Nanobody substitutions against an Actinomycetes carbohydrate-binding protein

Our target is a carbohydrate-binding protein from Actinomycetes: MSTEVTTDEGGGQNVTGIGDGDVLRFDDVDFGATPLTQMIVRVASGAQGGESGIISVRLDSPTGPVVGDLAVASTGGWQSWRTVPGNLRATTGVHTVYVTFASGQPRDFVNLNWVTFGR

Our starting binder is a 120-residue nanobody: QVQLQESGGGLVQPGGSLRLSCAASGSDIFIIRMGWYRQTPGNQRELVATINALDKTYYADSLKGRFTISRENAENTVYLQMNSLKPEDTAIYYCKYLVQYARGGFGNYWGQGTQVTVSS

Modelled complex:
Amino acid sequence: MSTEVTTDEGGGQNVTGIGDGDVLRFDDVDFGATPLTQMIVRVASGAQGGESGIISVRLDSPTGPVVGDLAVASTGGWQSWRTVPGNLRATTGVHTVYVTFASGQPRDFVNLNWVTFGR
Amino acid sequence: QVQLQESGGGLVQPGGSLRLSCAASGSDIFIIRMGWYRQTPGNQRELVATINALDKTYYADSLKGRFTISRENAENTVYLQMNSLKPEDTAIYYCKYLVQYARGGFGNYWGQGTQVTVSS
Repeated sequence: MSTEVTTDEGGGQNVTGIGDGDVLRFDDVDFGATPLTQMIVRVASGAQGGESGIISVRLDSPTGPVVGDLAVASTGGWQSWRTVPGNLRATTGVHTVYVTFASGQPRDFVNLNWVTFGR
Repeated sequence: QVQLQESGGGLVQPGGSLRLSCAASGSDIFIIRMGWYRQTPGNQRELVATINALDKTYYADSLKGRFTISRENAENTVYLQMNSLKPEDTAIYYCKYLVQYARGGFGNYWGQGTQVTVSS
């Protein structure tokens, strides 16, 4: 797992080399006073052979209950970016956000540009 | 900046045990993955074991059952318990950390290595 220069709109860097069991931490994420109920990810995947996986969100603990998840599969390339929404349990306030990755197989399955939350 | 310090290497007889430690110094980091690699002269570093922030472990197939990786979060330390050591386990052992910075971005860090020698 590392960063690389992204070809996605807006420039910057994306996370690459994401595989089964990987975790990202985001401190001080403010969901606000009105509950947010969507998670949204910007992903790319050049995985072959039908490799797919789950991106999950957990609050305040990397081993806590999943409050939202979504499935990701190949997007046709490791820089072929797609925006994927998923449901999130109604969430307010400031949290540490843990994004966890599972695929059940040893190969890298996804690149991640960003995660955000909405209604 | 992250600095890694390995310790616990040394000379041991076949069948013996050693426990390697690797402590990371640094602030405002989240440790995503820790691991141990080993290297013999003239060869590339080979994976021994990794452990991630969910305590999921992976081992090289040939070492499974003899070596155990573990970690201590409060001290940013990873351990490798090596049991039933064989002469073929003689190598320089390196720890590796993958960290996420609080301000964003990632760092990959290697320790300086600790020698393990297994001989009669």

Numbering runs sequentially along each chain, without an antibody scheme. The site on the target combines strand residues, including S2, T3, V15, G21 through R25 and Y98, with loop residues such as M1, D20, P62, T63 and P106. All structures and binding effects here come from computation, not measurement. The starting nanobody, our current lead, cannot be placed on the target with confidence.

Would Q100W, in the binder's CDR3 loop, make a stronger or a weaker candidate?

Result: Weaker, by prediction. Neither version has a dependable placement, so contacts cannot tell us why. Glutamine stays.

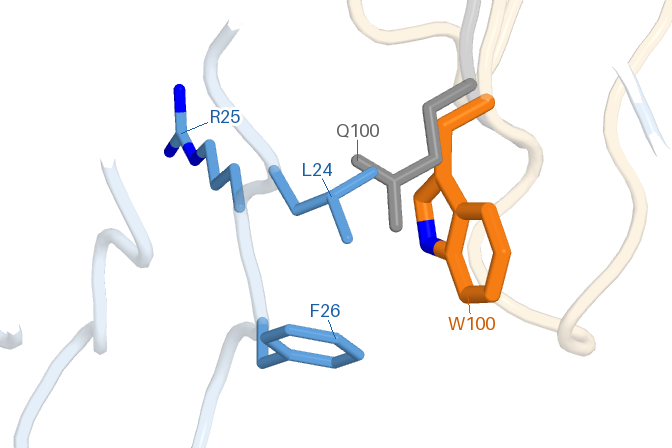
Q100W near target L24, R25 and F26, with the old side chain gray, the new one orange and target residues blue. Only one of the repeated predictions is pictured each time, with dashes for its possible hydrogen bonds; the discussion ignores those that don't recur across predictions.

After L54I, in CDR2, does the nanobody bind more or less avidly?

Result: More avidly, as modelled. A credible pose emerges, with I54 against target P62 and T63. Isoleucine branches closer to the backbone than leucine, which may suit this loop surface. L54I is carried forward.

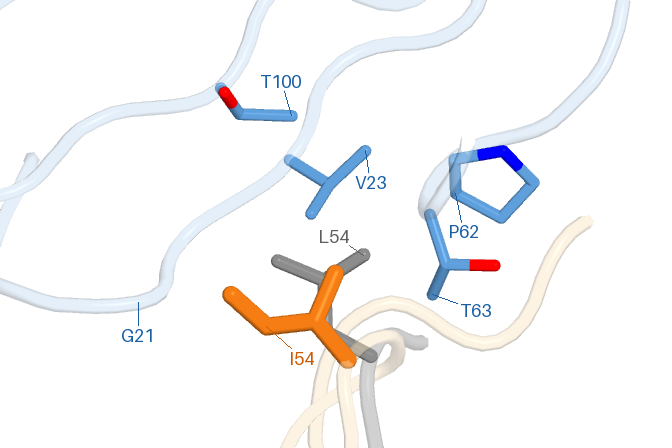
L54I beside target G21, V23, P62 and T63.

Is N52T, in CDR2, affinity-enhancing, affinity-reducing or neutral?

Result: Strongly enhancing, by prediction. Like asparagine, threonine rests on target G21 and hydrogen-bonds to its backbone. The gains appear nearby: binder I54 now reaches target G21 and V23, and binder K56 meets target G21. The compact side chain perhaps seats the whole loop better. N52T joins the current lead.

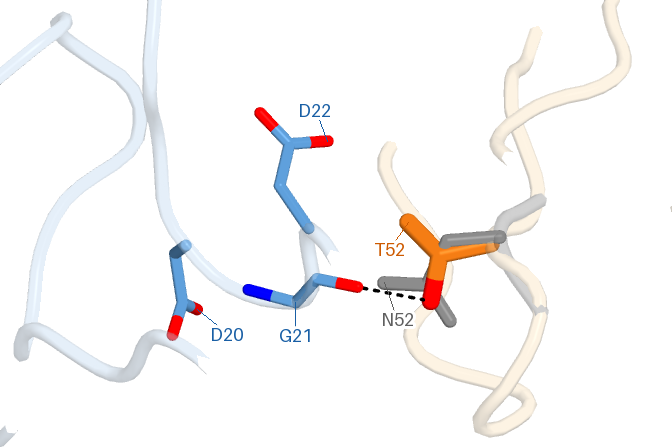
N52T with target D20, G21 and D22.

Is binding impaired or helped by I54Y, in CDR2?

Result: Predicted binding is greatly impaired. Tyrosine keeps target G21 and reaches T100, but gives up V23, P62 and T63. Its long ring probably cannot fit where isoleucine sits, and we keep I54.

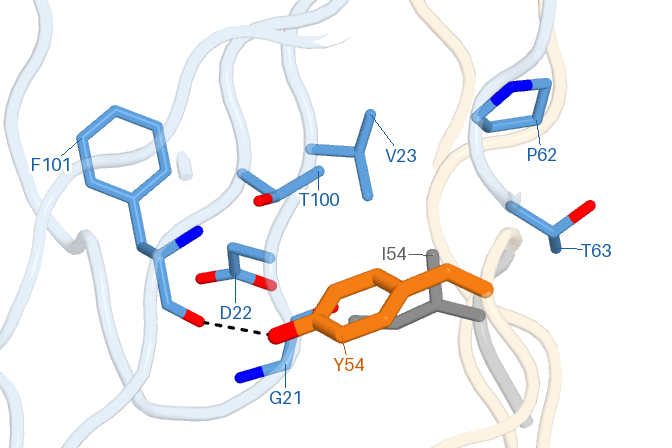
I54Y among target G21, V23, P62, T63 and T100.

Would I32L, in CDR1, give a stronger or a weaker binder?

Result: Weaker, as computed. Both isomers lie against target M1, so the contacts leave the difference unexplained. I32 remains.

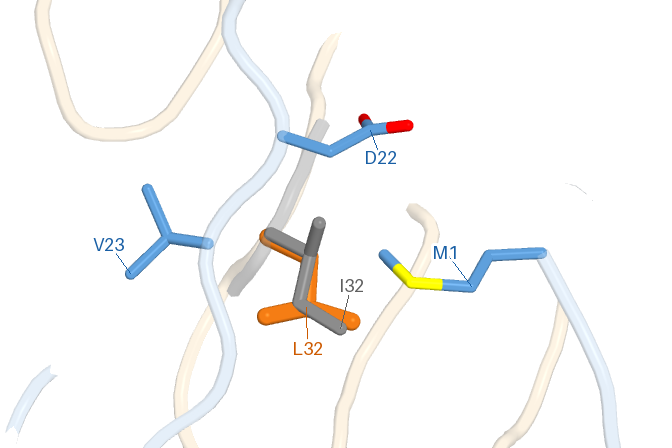
I32L near target M1, D22 and V23.

After R33E, in CDR1, is binding more or less avid?

Result: Far less avid, by prediction. Arginine forms a salt bridge with target D22, while the variant has no reliable pose. Glutamate presumably turns that attraction into repulsion. R33 stays.

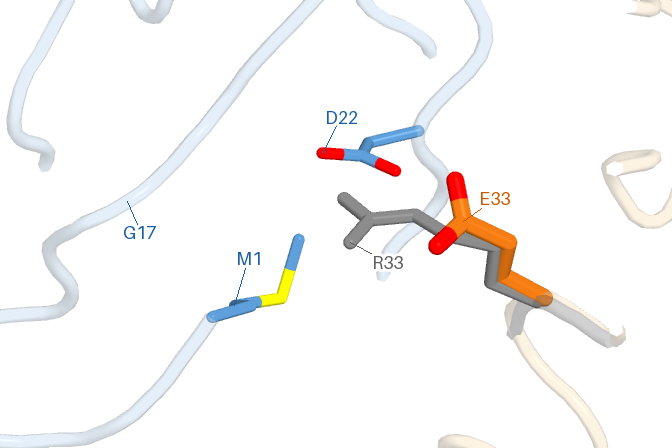
R33E laid onto the earlier design's pose, with target M1, G17 and D22.

How would you classify K56Y, in CDR2: affinity-enhancing, affinity-reducing or neutral?

Result: Enhancing, as modelled. Both residues lie against target D20 and G21, and tyrosine forfeits lysine's salt bridge to D20. A flat ring may cover the exposed backbone at glycine well enough to outweigh that loss. The current lead now carries K56Y alongside N52T and L54I.

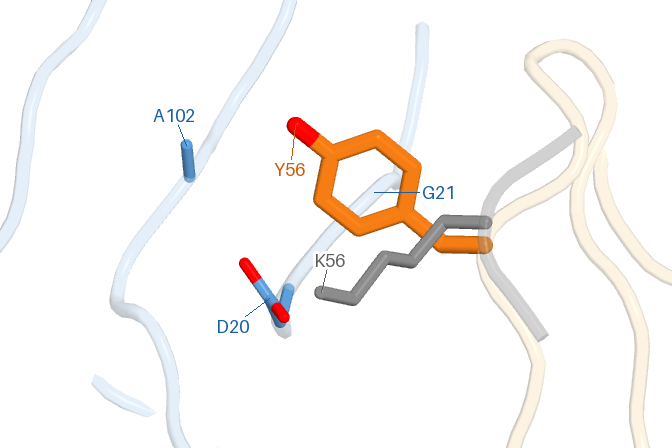
K56Y beside target D20, G21 and A102.

Does L98F, in CDR3, impair binding or improve it?

Result: It impairs predicted binding. Phenylalanine keeps leucine's contact with target M1 and adds S2, but binder F106 loses both. The new ring seems to displace its neighbour, so L98 is retained.

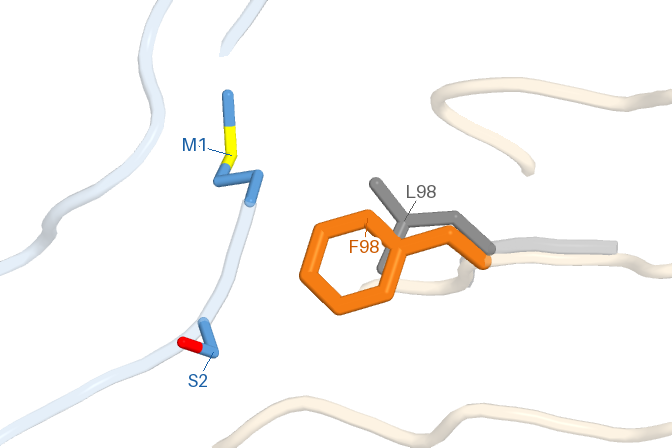
L98F with target M1 and S2.

Would F106Y, in CDR3, be a stronger or a weaker candidate?

Result: Much weaker, by prediction. Phenylalanine spans target M1, S2, T3, V15 and L24, whereas tyrosine loses M1 and S2. The added hydroxyl may be hard to accommodate in this largely nonpolar patch. We keep F106.

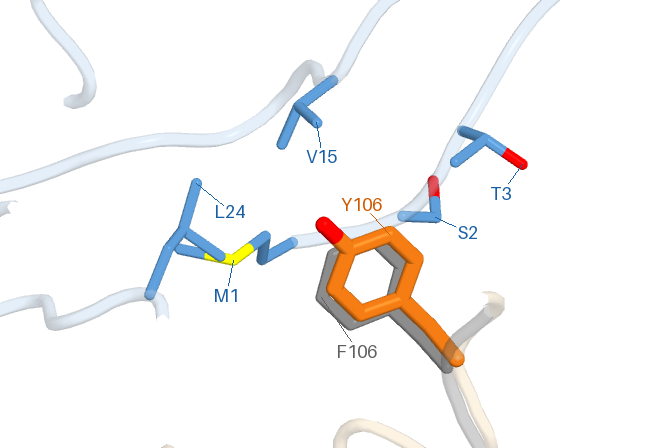
F106Y among target M1, S2, T3, V15 and L24.

After Q100V, in CDR3, does the nanobody hold on more or less avidly?

Result: Far less avidly, as computed. In the current lead, glutamine lies along target L24 and R25 and hydrogen-bonds to the R25 backbone. Valine's side chain cannot make that bond, which may be why the variant's placement becomes uncertain. Q100 stays.

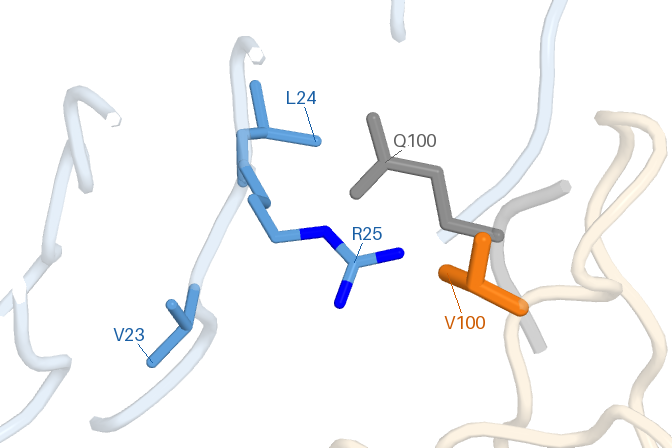
Q100V near target V23, L24 and R25.

Does T52N, restoring the original CDR2 residue, enhance affinity, reduce it or leave it alone?

Result: It sharply reduces predicted affinity. Asparagine keeps the hydrogen bond to target G21 but no longer nestles against it, and binder Y58 loses target P106. The bond alone is apparently insufficient, and T52 remains.

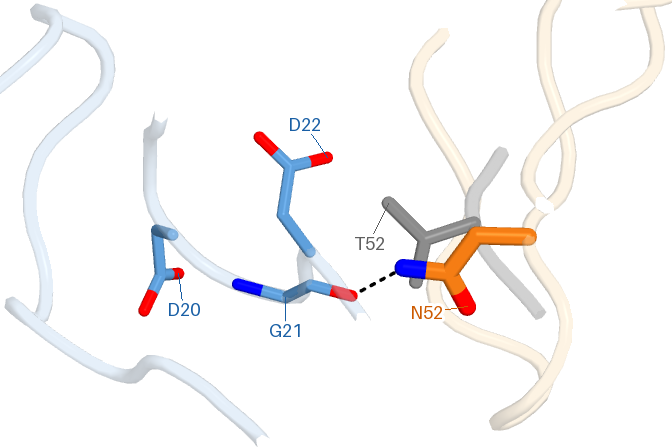
T52N beside target D20, G21 and D22.

Is binding impaired or enhanced by T52Q, at the same position?

Result: Severely impaired, as modelled. Glutamine still touches target G21, but its hydrogen bond moves from the backbone of G21 to that of D20. The longer reach may seat the loop less well. We keep threonine.

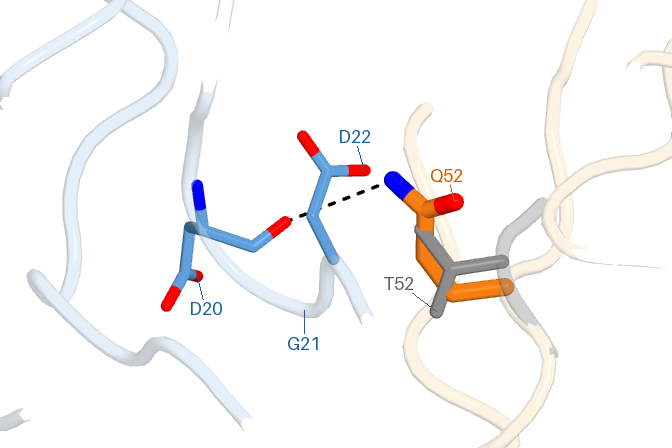
T52Q with target D20, G21 and D22.

Would Q100N, in CDR3, make a stronger or a weaker binder?

Result: Much weaker, by prediction, and without a trustworthy pose. Asparagine keeps the amide but is one carbon shorter, probably too short to reproduce glutamine's bond to the target R25 backbone. The current lead stands.

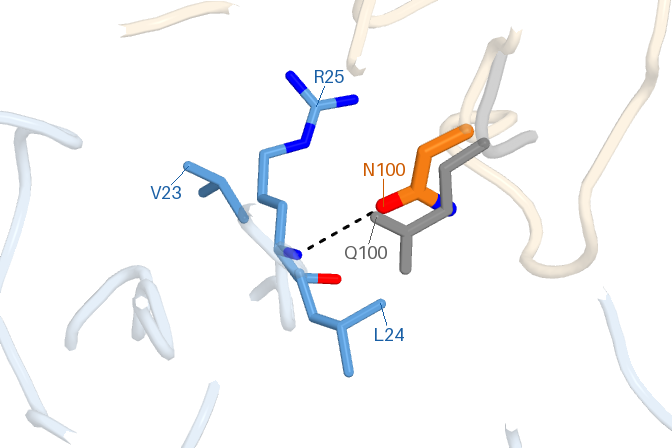
Q100N beside target V23, L24 and R25.

After R33Q, in CDR1, should we expect more or less avid binding?

Result: Far less avid binding is expected. Neutral glutamine cannot form the salt bridge to target D22, and no convincing placement is found. Together with the R33E round, this suggests that losing arginine is costly even without repulsion. R33 is kept.

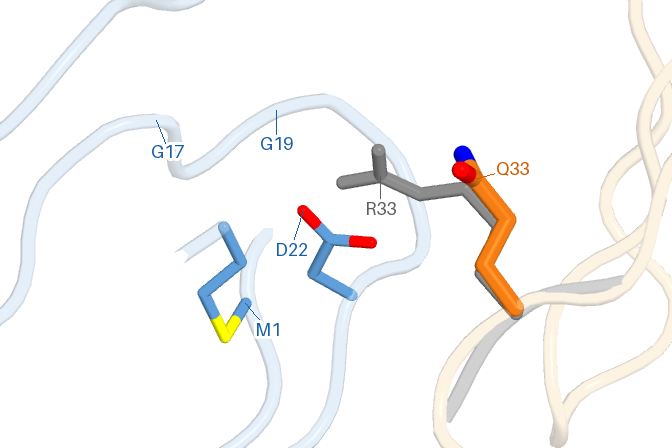
R33Q laid onto the earlier design's pose, with target M1, G17, G19 and D22.

Is I32V, in CDR1, affinity-enhancing, affinity-reducing or neutral?

Result: About neutral, as computed. Valine preserves the contact with target M1. It shares isoleucine's branching near the backbone, which leucine lacks, so shape may matter more than size here. With no clear gain, I32 stays.

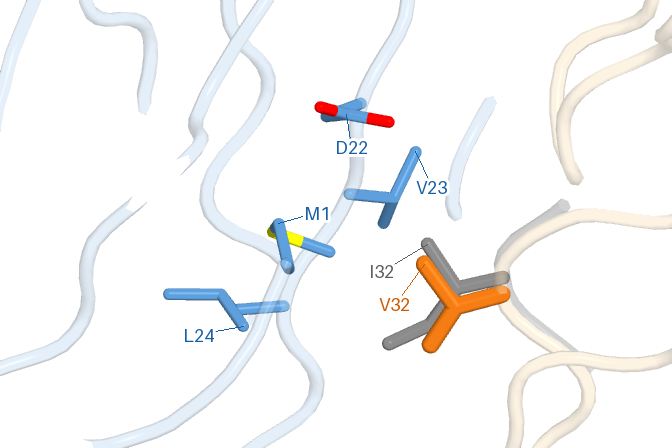
I32V near target M1, D22, V23 and L24.

Does F30S, in CDR1, impair binding or help it?

Result: It greatly impairs predicted binding. Phenylalanine rests against target V23, R25 and Y98, while the serine variant cannot be placed reliably. A small polar group presumably cannot replace that broad nonpolar face. F30 remains.

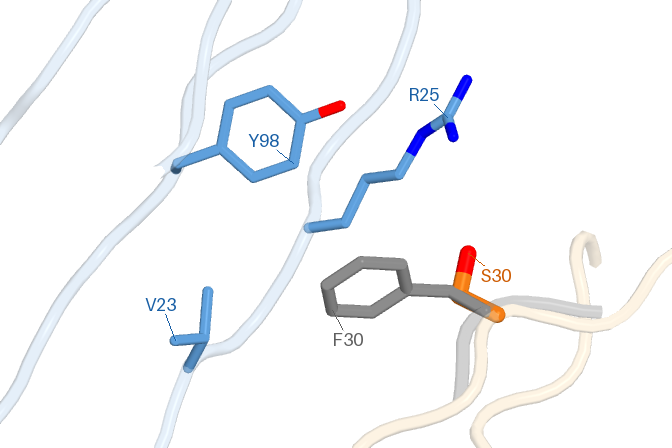
F30S laid onto the earlier design's pose, with target V23, R25 and Y98.

Would T52R, in CDR2, be a stronger or a weaker candidate?

Result: Much weaker, by prediction. Arginine still touches target G21, trades the G21 backbone hydrogen bond for one to the D20 backbone, and adds a salt bridge to D22. Binder R33 also gains a hydrogen bond to target G17, and binder Y58 gains bonds to target D20. These additions do not explain the loss; perhaps fitting a long, flexible side chain costs more than they return. T52 stays.

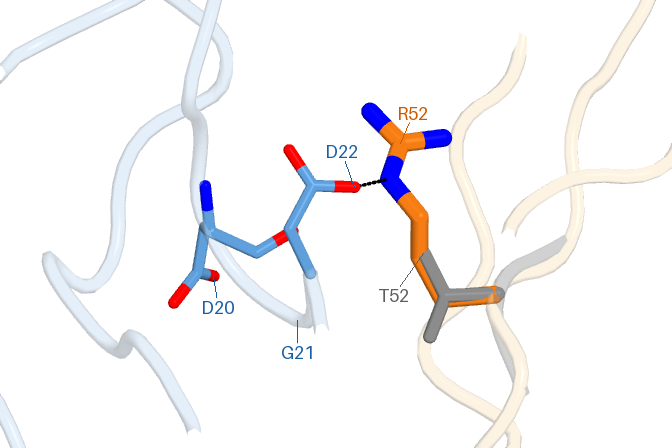
T52R near target D20, G21 and D22.

After Q100D, in CDR3, is binding more or less avid?

Result: Far less avid, as modelled. Despite their opposite charges, aspartate only grazes target R25, losing glutamine's backbone hydrogen bond and its contact with target L24. Reach again looks important, and we keep Q100.

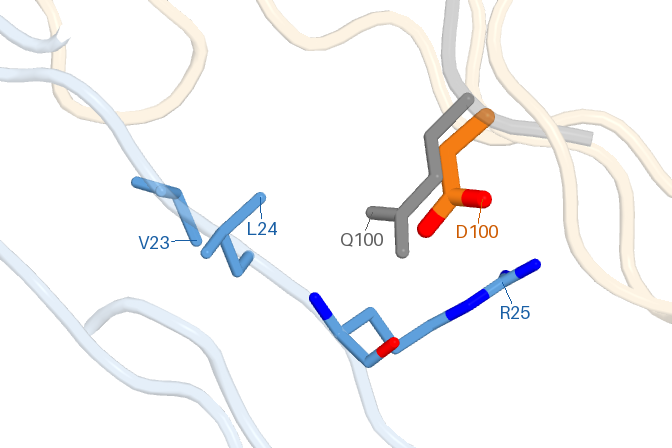
Q100D with target V23, L24 and R25.

How would you classify A102S, in the binder's CDR3: enhancing, reducing or neutral?

Result: Roughly neutral for predicted affinity. Either residue merely brushes target D27, so the hydroxyl seems to have little to offer. The binder keeps alanine.

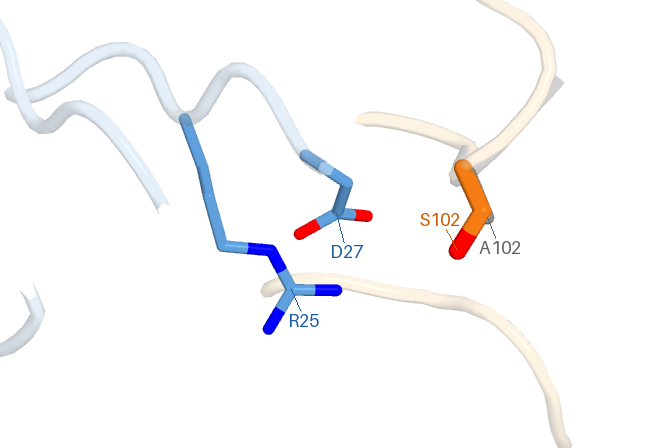
A102S beside target R25 and D27.

The best design from these rounds carries N52T, L54I and K56Y: QVQLQESGGGLVQPGGSLRLSCAASGSDIFIIRMGWYRQTPGNQRELVATITAIDYTYYADSLKGRFTISRENAENTVYLQMNSLKPEDTAIYYCKYLVQYARGGFGNYWGQGTQVTVSS

It is predicted to bind far better than the starting nanobody, with moderate confidence in the modelled interface.

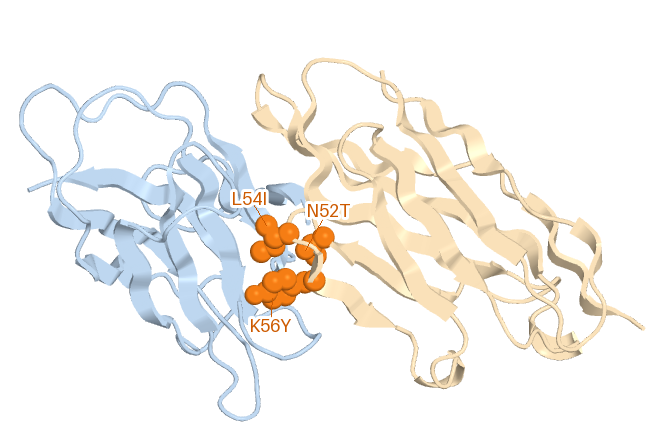
The whole final complex, with the target pale blue, the binder pale orange and side chains that differ from the start as orange spheres.

What, then, does this target want? In the binder's CDR2, the predictions favor close packing around target G21: a compact threonine at 52 bonding to its backbone, isoleucine at 54 reaching target V23, P62 and T63, and tyrosine at 56 covering target D20 and G21. They disfavor longer polar residues at 52, even when new bonds appear, and tyrosine at 54.

In CDR1, they favor aromatic F30 against target V23, R25 and Y98, isoleucine or valine at 32 against target M1, and positively charged R33 paired with target D22. They argue against serine at 30, leucine at 32 and removing or reversing the charge at 33.

In CDR3, they favor glutamine at 100, whose length and amide appear suited to the target R25 backbone, and phenylalanine at 106 on the patch around target M1, V15 and L24, with binder L98 leaving it room. The changes to avoid here, by prediction, are shorter or much bulkier residues at 100, a hydroxyl on the ring at 106 and a competing ring at 98.